Q: The target is 5-formyltetrahydrofolate cyclo-ligase from Finegoldia: MKMNKKEIRKQMLQQRDSISDKQKVDDELLKELENLEEFKNSKNFFVYVSFGSEFNTHKLIKDLLEQGKKVYVPYVKSKGQMIAVEIKSMDDLAPGAYGILEPKNPVESDVKFDFMLVPGLCFDKNKYRIGYGGGFYDRFIDKIGEDSYKVSIVYDFQLVDDLNPEEFDRPVDKLIIQK

The starting minibinder is: NYSPEEVKKLKEELYKLGVKDFKEILGDNFDEEEHSGVILKLAEEVLEKYGNLSSKEIKEKFELDVYKVAAAFD

Predicted starting complex, target first:
């Protein structure tokens, strides 16, 4: 059955907004993420800054900084230009557009990341994803994330058999799936 | 939520800035049902915060904010 990406996004957002006991679910997923050997062995992390009902990355960012890891977050400079910006503390972030946290004093980094947490709304068993449709992460991965170990957090309802990916779609390396 | 009068006012302000069609900003990724509410909220915020800048500057800030939100939703 061919899936309409708009319908998938709508359904996935509705279900994500309705997760029971979300903090407990996210804490369990975070433990699994932090137990990965690839996580433990990495030093330079790219992590999105969650908002709304996304997987809570704020605790992850704090854990990484406490462990002495380097943390880089996305910043949109212009149309189609997303860069990575190092932060040393959650205090380096402030609300920007729509209340979404972004770096106060963005300085583009050209560092290569060991580990990259990649967002998505729906994933398939071959580790392909669909997001909100902007293509920002696919372009970003091609630009500076090609060699990183790429991981996504997947709620149980977000996993499907096959998204029928296109030729230029990029899978991630690992899915951490809610049990 | 915006009343019909508020929607009309915000669309008129965007038109004065040269934003006639939200598709111009998001292109093929634009969906009226999904995006119009967020775009109207961003328009209100930019006009309130940067109303003393030139029309070109206001338009540029508004468009950047739309891209930032689109990336965050991605």

A: All structures and binding effects discussed here are computed predictions, not experimental findings.

Q: Does N29D cost us anything in binding to the target?

A: No, predicted binding holds. The binder's loop residue N29 hydrogen-bonds to the backbone of target G133, while aspartate only grazes G133 and G134, so that bond seems dispensable. The starting sequence remains the working design.

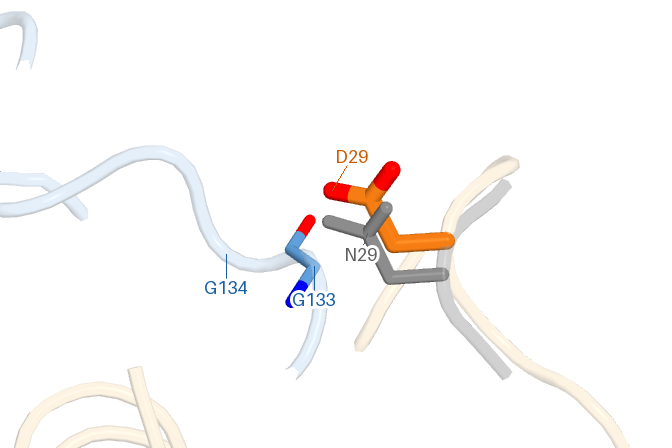
N29D beside target G133 and G134, with the old side chain gray, the new one orange and target residues blue. In every panel, a dashed line is a polar contact in that particular model; the discussion ignores those that don't recur across predictions.

Q: Do E33K and K68L together make the binder bind better?

A: No, it is predicted to bind far worse, with no reliable placement on the target. Originally, E33 in helix 2 forms salt bridges with target K6 and K10, while K68 in helix 3 touches target V76 and pairs with E102. A lysine facing two lysines may be repelled, but neither mutation is tested alone.

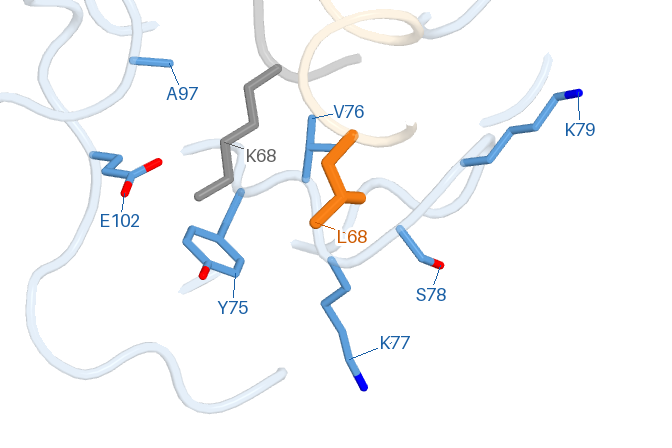
K68L laid onto the earlier design's pose, near target Y75, V76 and E102.

Q: After V69S, how well does this binder bind?

A: Probably far less well, and no convincing complex emerges. V69 in helix 3 rests against target A97 and Y98. Serine is smaller and polar, so it likely covers that nonpolar patch poorly.

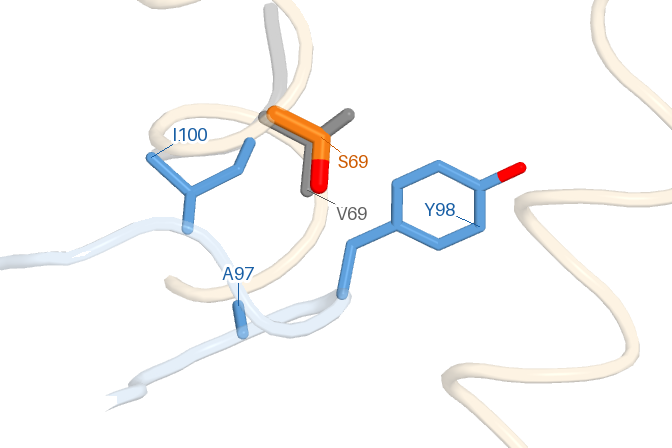
V69S beside target A97, Y98 and I100.

Q: Is the K68N mutant worse at binding than the working design?

A: No, it is predicted to be equivalent, and is not adopted. Asparagine gives up the salt bridge to target E102, but touches Y75 and V76 and hydrogen-bonds to the V76 backbone, which may compensate. Binder E33 also loses its bridge to target K10 without apparent harm.

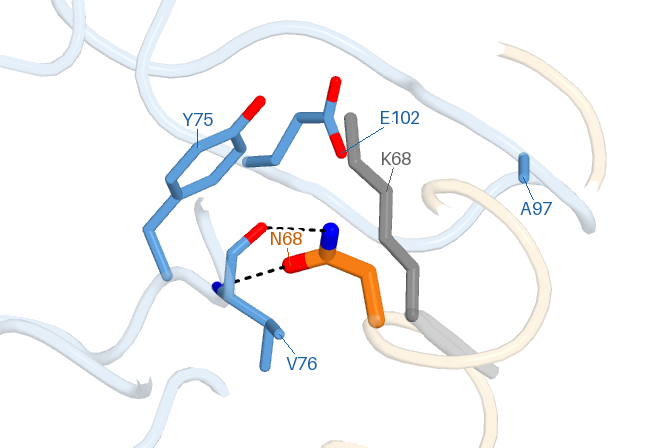
K68N near target Y75, V76 and E102.

Q: Does H35W cost us any binding?

A: No, it brings a large predicted gain, and this mutant becomes the working design. H35 in helix 2 lies against target Y132, yet tryptophan hardly reaches that ring, and binder V69 loses contact with target A97. These contacts do not explain the gain.

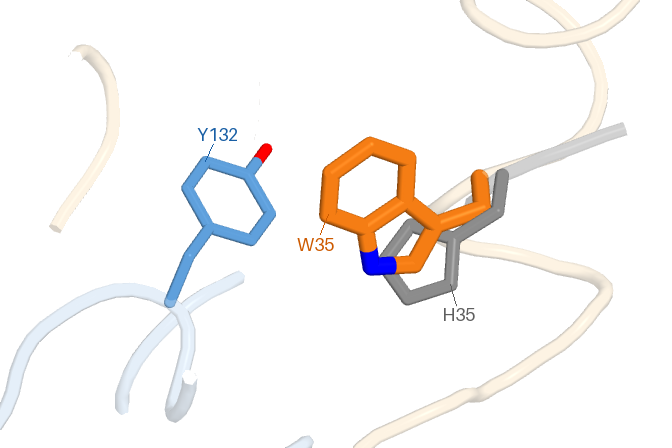
H35W beside target Y132.

Q: Quick question: does V38I make the binder bind better?

A: No, modelled binding stays about the same, so valine stays. Both side chains meet target Y98 from helix 2, and the extra carbon finds no new partner.

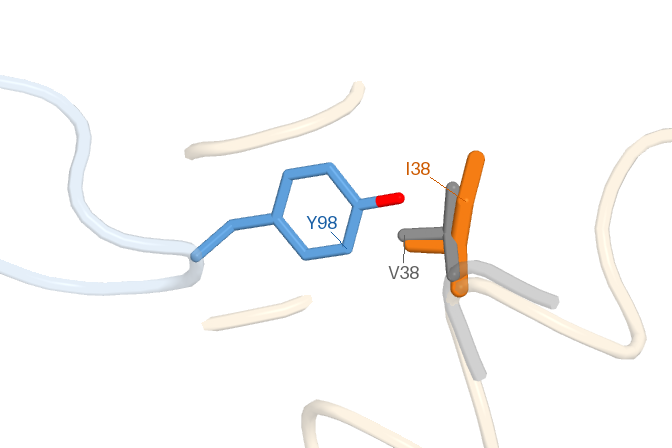
V38I beside target Y98.

Q: How well does it bind after N29K?

A: Probably about as well as before, and the working design is unchanged. Lysine still touches target G133 but loses the hydrogen bond to its backbone, again suggesting that this bond matters little.

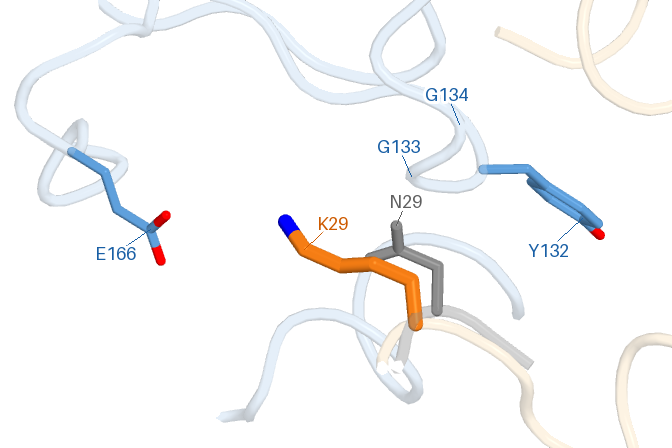
N29K near target Y132, G133, G134 and E166.

Q: Is the mutant with E24R, F73L and D74L worse at binding than the working design?

A: No, it is predicted to be better, and all three carry forward. At the binder's tail, D74 hydrogen-bonds to the backbone of target G133, G135 and F136, whereas leucine settles against P119 and Y132. Binder L73 keeps phenylalanine's contact with target F51 but loses Y98 and Y132. In helix 1, E24 only skims target K79, and arginine puts a like charge nearby. Nonpolar packing at position 74 may outweigh these apparent drawbacks, though no mutation can be credited separately.

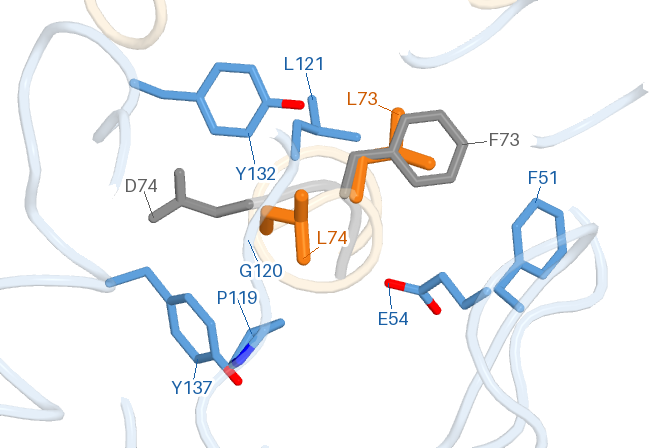
D74L and F73L among target F51, P119, Y132 and Y137.

Q: Does L42Y cost us anything in binding?

A: Yes, the predicted loss is large, and the binder has no dependable bound position. L42 in helix 2 sits against target A97 and Y98, where a bulkier aromatic ring may not fit.

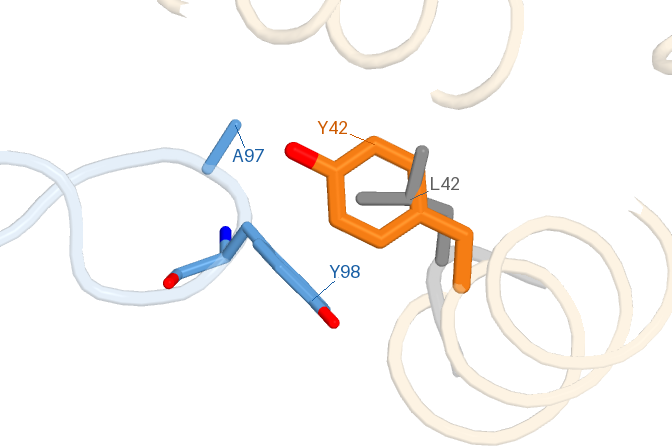
L42Y beside target A97 and Y98.

Q: Do D31E and V69I improve binding?

A: No, computed binding is far worse. The binder's loop residue D31 touches target K6 and K10 and pairs with K10; glutamate keeps only K6 and moves the salt bridge there. Binder E34 also loses target K10. Isoleucine at 69 meets target Y98 as valine does. Crowding there is possible, but these modest changes do not clearly explain the drop.

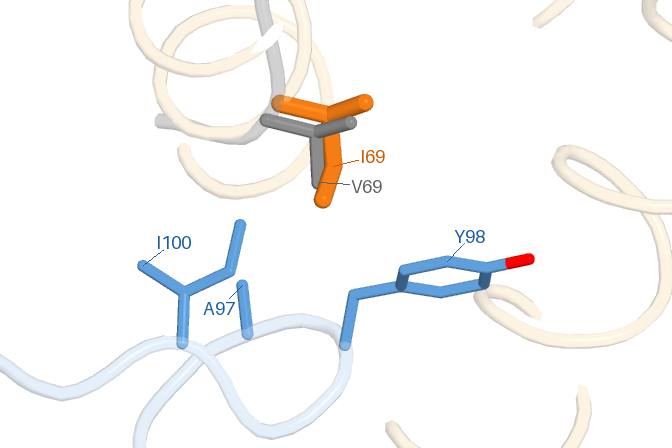
V69I beside target A97, Y98 and I100.

Q: After D31N, how well does this binder bind?

A: Probably about as well as before, so D31 stays. Neutral asparagine touches target K6 but loses K10 and its salt bridge, and binder E34 loses K10 too. That lysine seems a dispensable partner, although new contacts from binder A70 to target F136 and binder L74 to target Y132 may compensate.

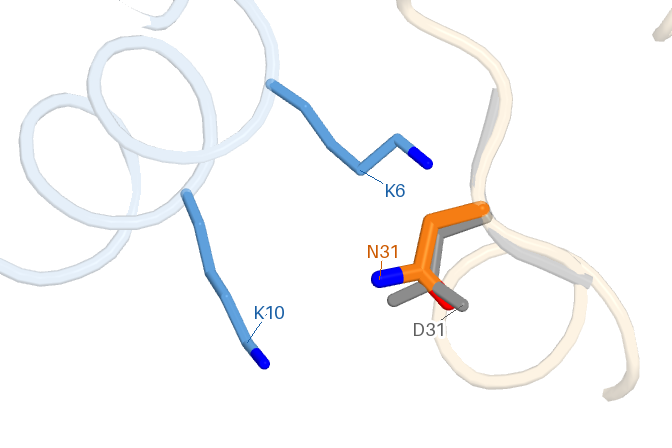
D31N near target K6 and K10.

Q: Is the mutant with I25V and L73M a worse binder than the working design?

A: No, it is predicted to be better and becomes the working design. In helix 1, I25 only brushes target G133 and G134, while valine rests on F136. Methionine at 73 keeps target F51 and regains Y98 and Y132, and binder W35 now meets target R9. A long, flexible side chain plausibly suits that aromatic cluster, but either mutation could supply the gain.

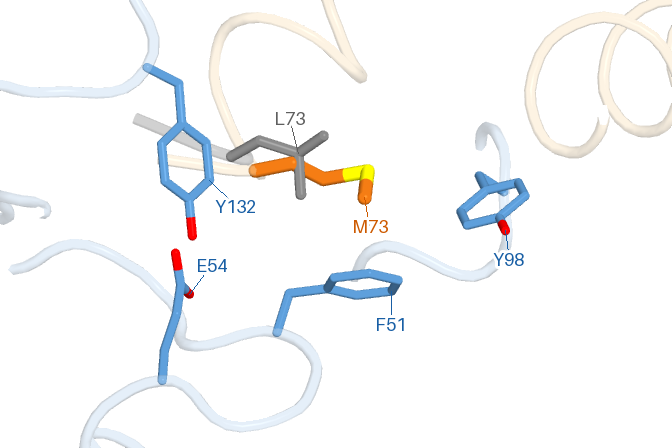
L73M among target F51, Y98 and Y132.

Q: Is there a binding cost to L26F?

A: No, binding is expected to hold, though the mutation is not kept. L26 in helix 1 lies at the fringe of target Y132, G133 and G134, and phenylalanine makes firmer contact with G133. Elsewhere, binder N29 and L74 gain contacts while W35 loses target R9, perhaps an even trade.

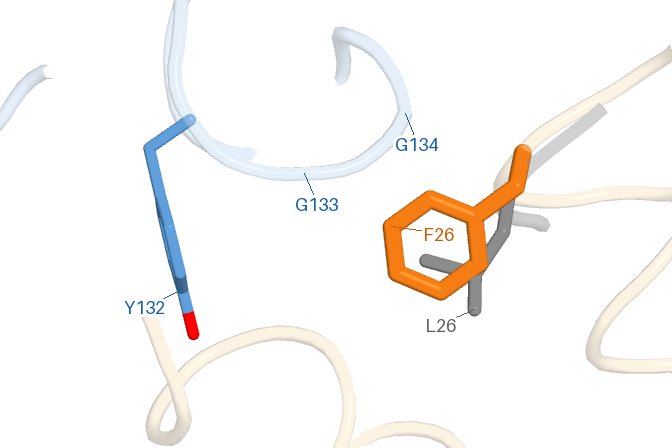
L26F near target Y132, G133 and G134.

Q: Do N29W, E34W and L74D make it bind better?

A: No, predicted binding falls sharply. Tryptophan at 29 leans on target R9 and G133, which asparagine only grazes. In helix 2, E34W trades a salt bridge with target R9 for contact with L13. L74D replaces packing against target Y132 and Y137 with hydrogen bonds to the backbone of Y132, G133, G135 and F136. This fits a preference for leucine at 74, but the tryptophans could also be responsible.

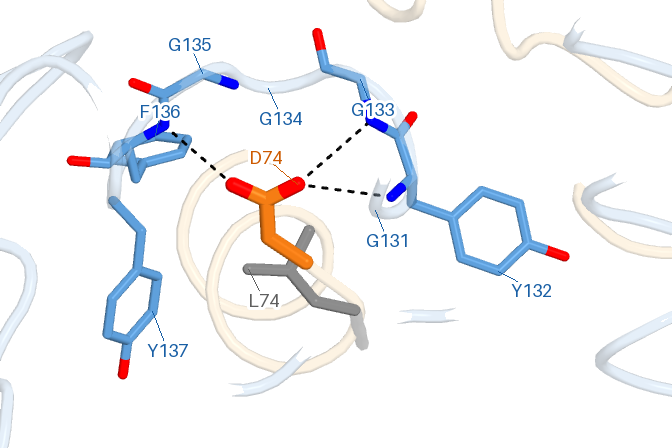
L74D beside the target stretch from G131 to Y137.

Q: After R24V, E34D and E63D, how well does it bind?

A: Probably far less well. Valine at 24 removes the like charge near target K79 but finds no stable partner. The shorter D34 loses the bridge to target R9 and scarcely reaches K10, while D63 in helix 3 keeps the bridge to target K79. Binder V25, W35 and M73 lose target F136, R9 and Y98, respectively. These losses may add up, though the responsible mutation is unclear.

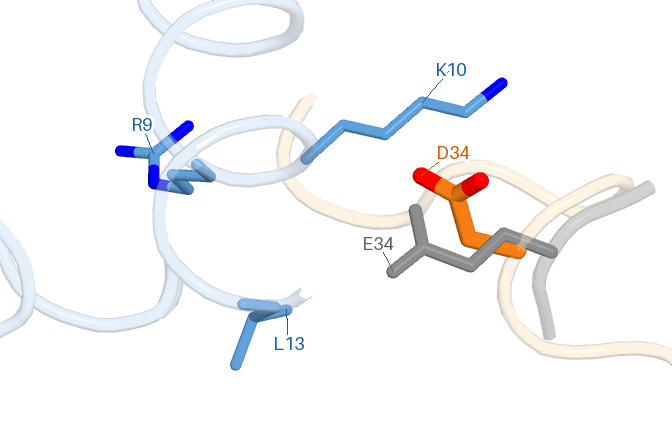
E34D near target R9, K10 and L13.

Q: Is the mutant with L42F, D65T and Y67M worse at binding than the working design?

A: Yes, it is predicted to be far worse. Phenylalanine at 42 keeps target Y98 but loses A97. In helix 3, D65T also loosens contact with target A97, and Y67M keeps K79 and F136 but loses G80. Binder K41 and E45 both lose target Y98. As with L42Y, a ring at 42 may disturb this patch, though its effect is not isolated here.

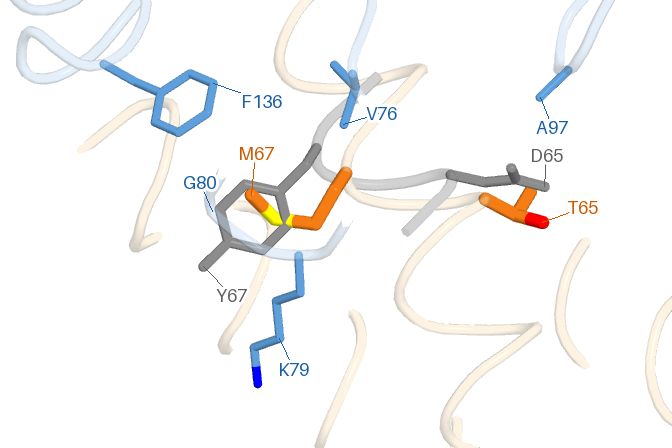
Y67M and D65T near target K79, G80, A97 and F136.

Q: Which design comes out best overall?

A: The one carrying E24R, I25V, H35W, F73M and D74L, which has a confidently modelled interface and is predicted to bind far better than the start: NYSPEEVKKLKEELYKLGVKDFKRVLGDNFDEEEWSGVILKLAEEVLEKYGNLSSKEIKEKFELDVYKVAAAML

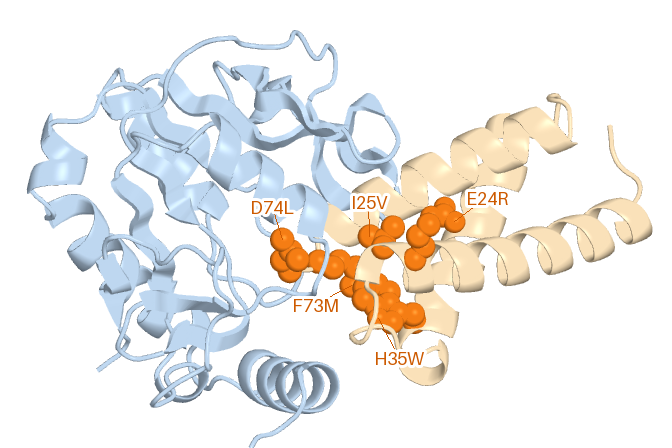
The whole final complex, with the target pale blue, the binder pale orange and side chains that differ from the start as orange spheres.

Q: What does this target want from a binder?

A: The predictions favor closely fitted aliphatic side chains around target A97, Y98 and I100, especially binder L42 and V69, with valine or isoleucine at 38. They also favor tryptophan at 35, the only gain traced to a single mutation, although its cause is unclear.

The target's aromatic residues appear to suit nonpolar partners: binder M73 against F51, Y98 and Y132, binder L74 against Y132 and Y137, and binder V25 against F136. That evidence comes from combined mutations, as does the case for keeping glutamates at 33 and 34 near the target's basic K6, R9 and K10. Binder positions 29, 31 and 68 are more forgiving, each able to give up a hydrogen bond or salt bridge when another polar residue takes its place.

The predictions argue most directly against serine at 69 and tyrosine at 42. Less certainly, they discourage phenylalanine at 42, isoleucine at 69, a positive charge at 33 and a return to aspartate at 74.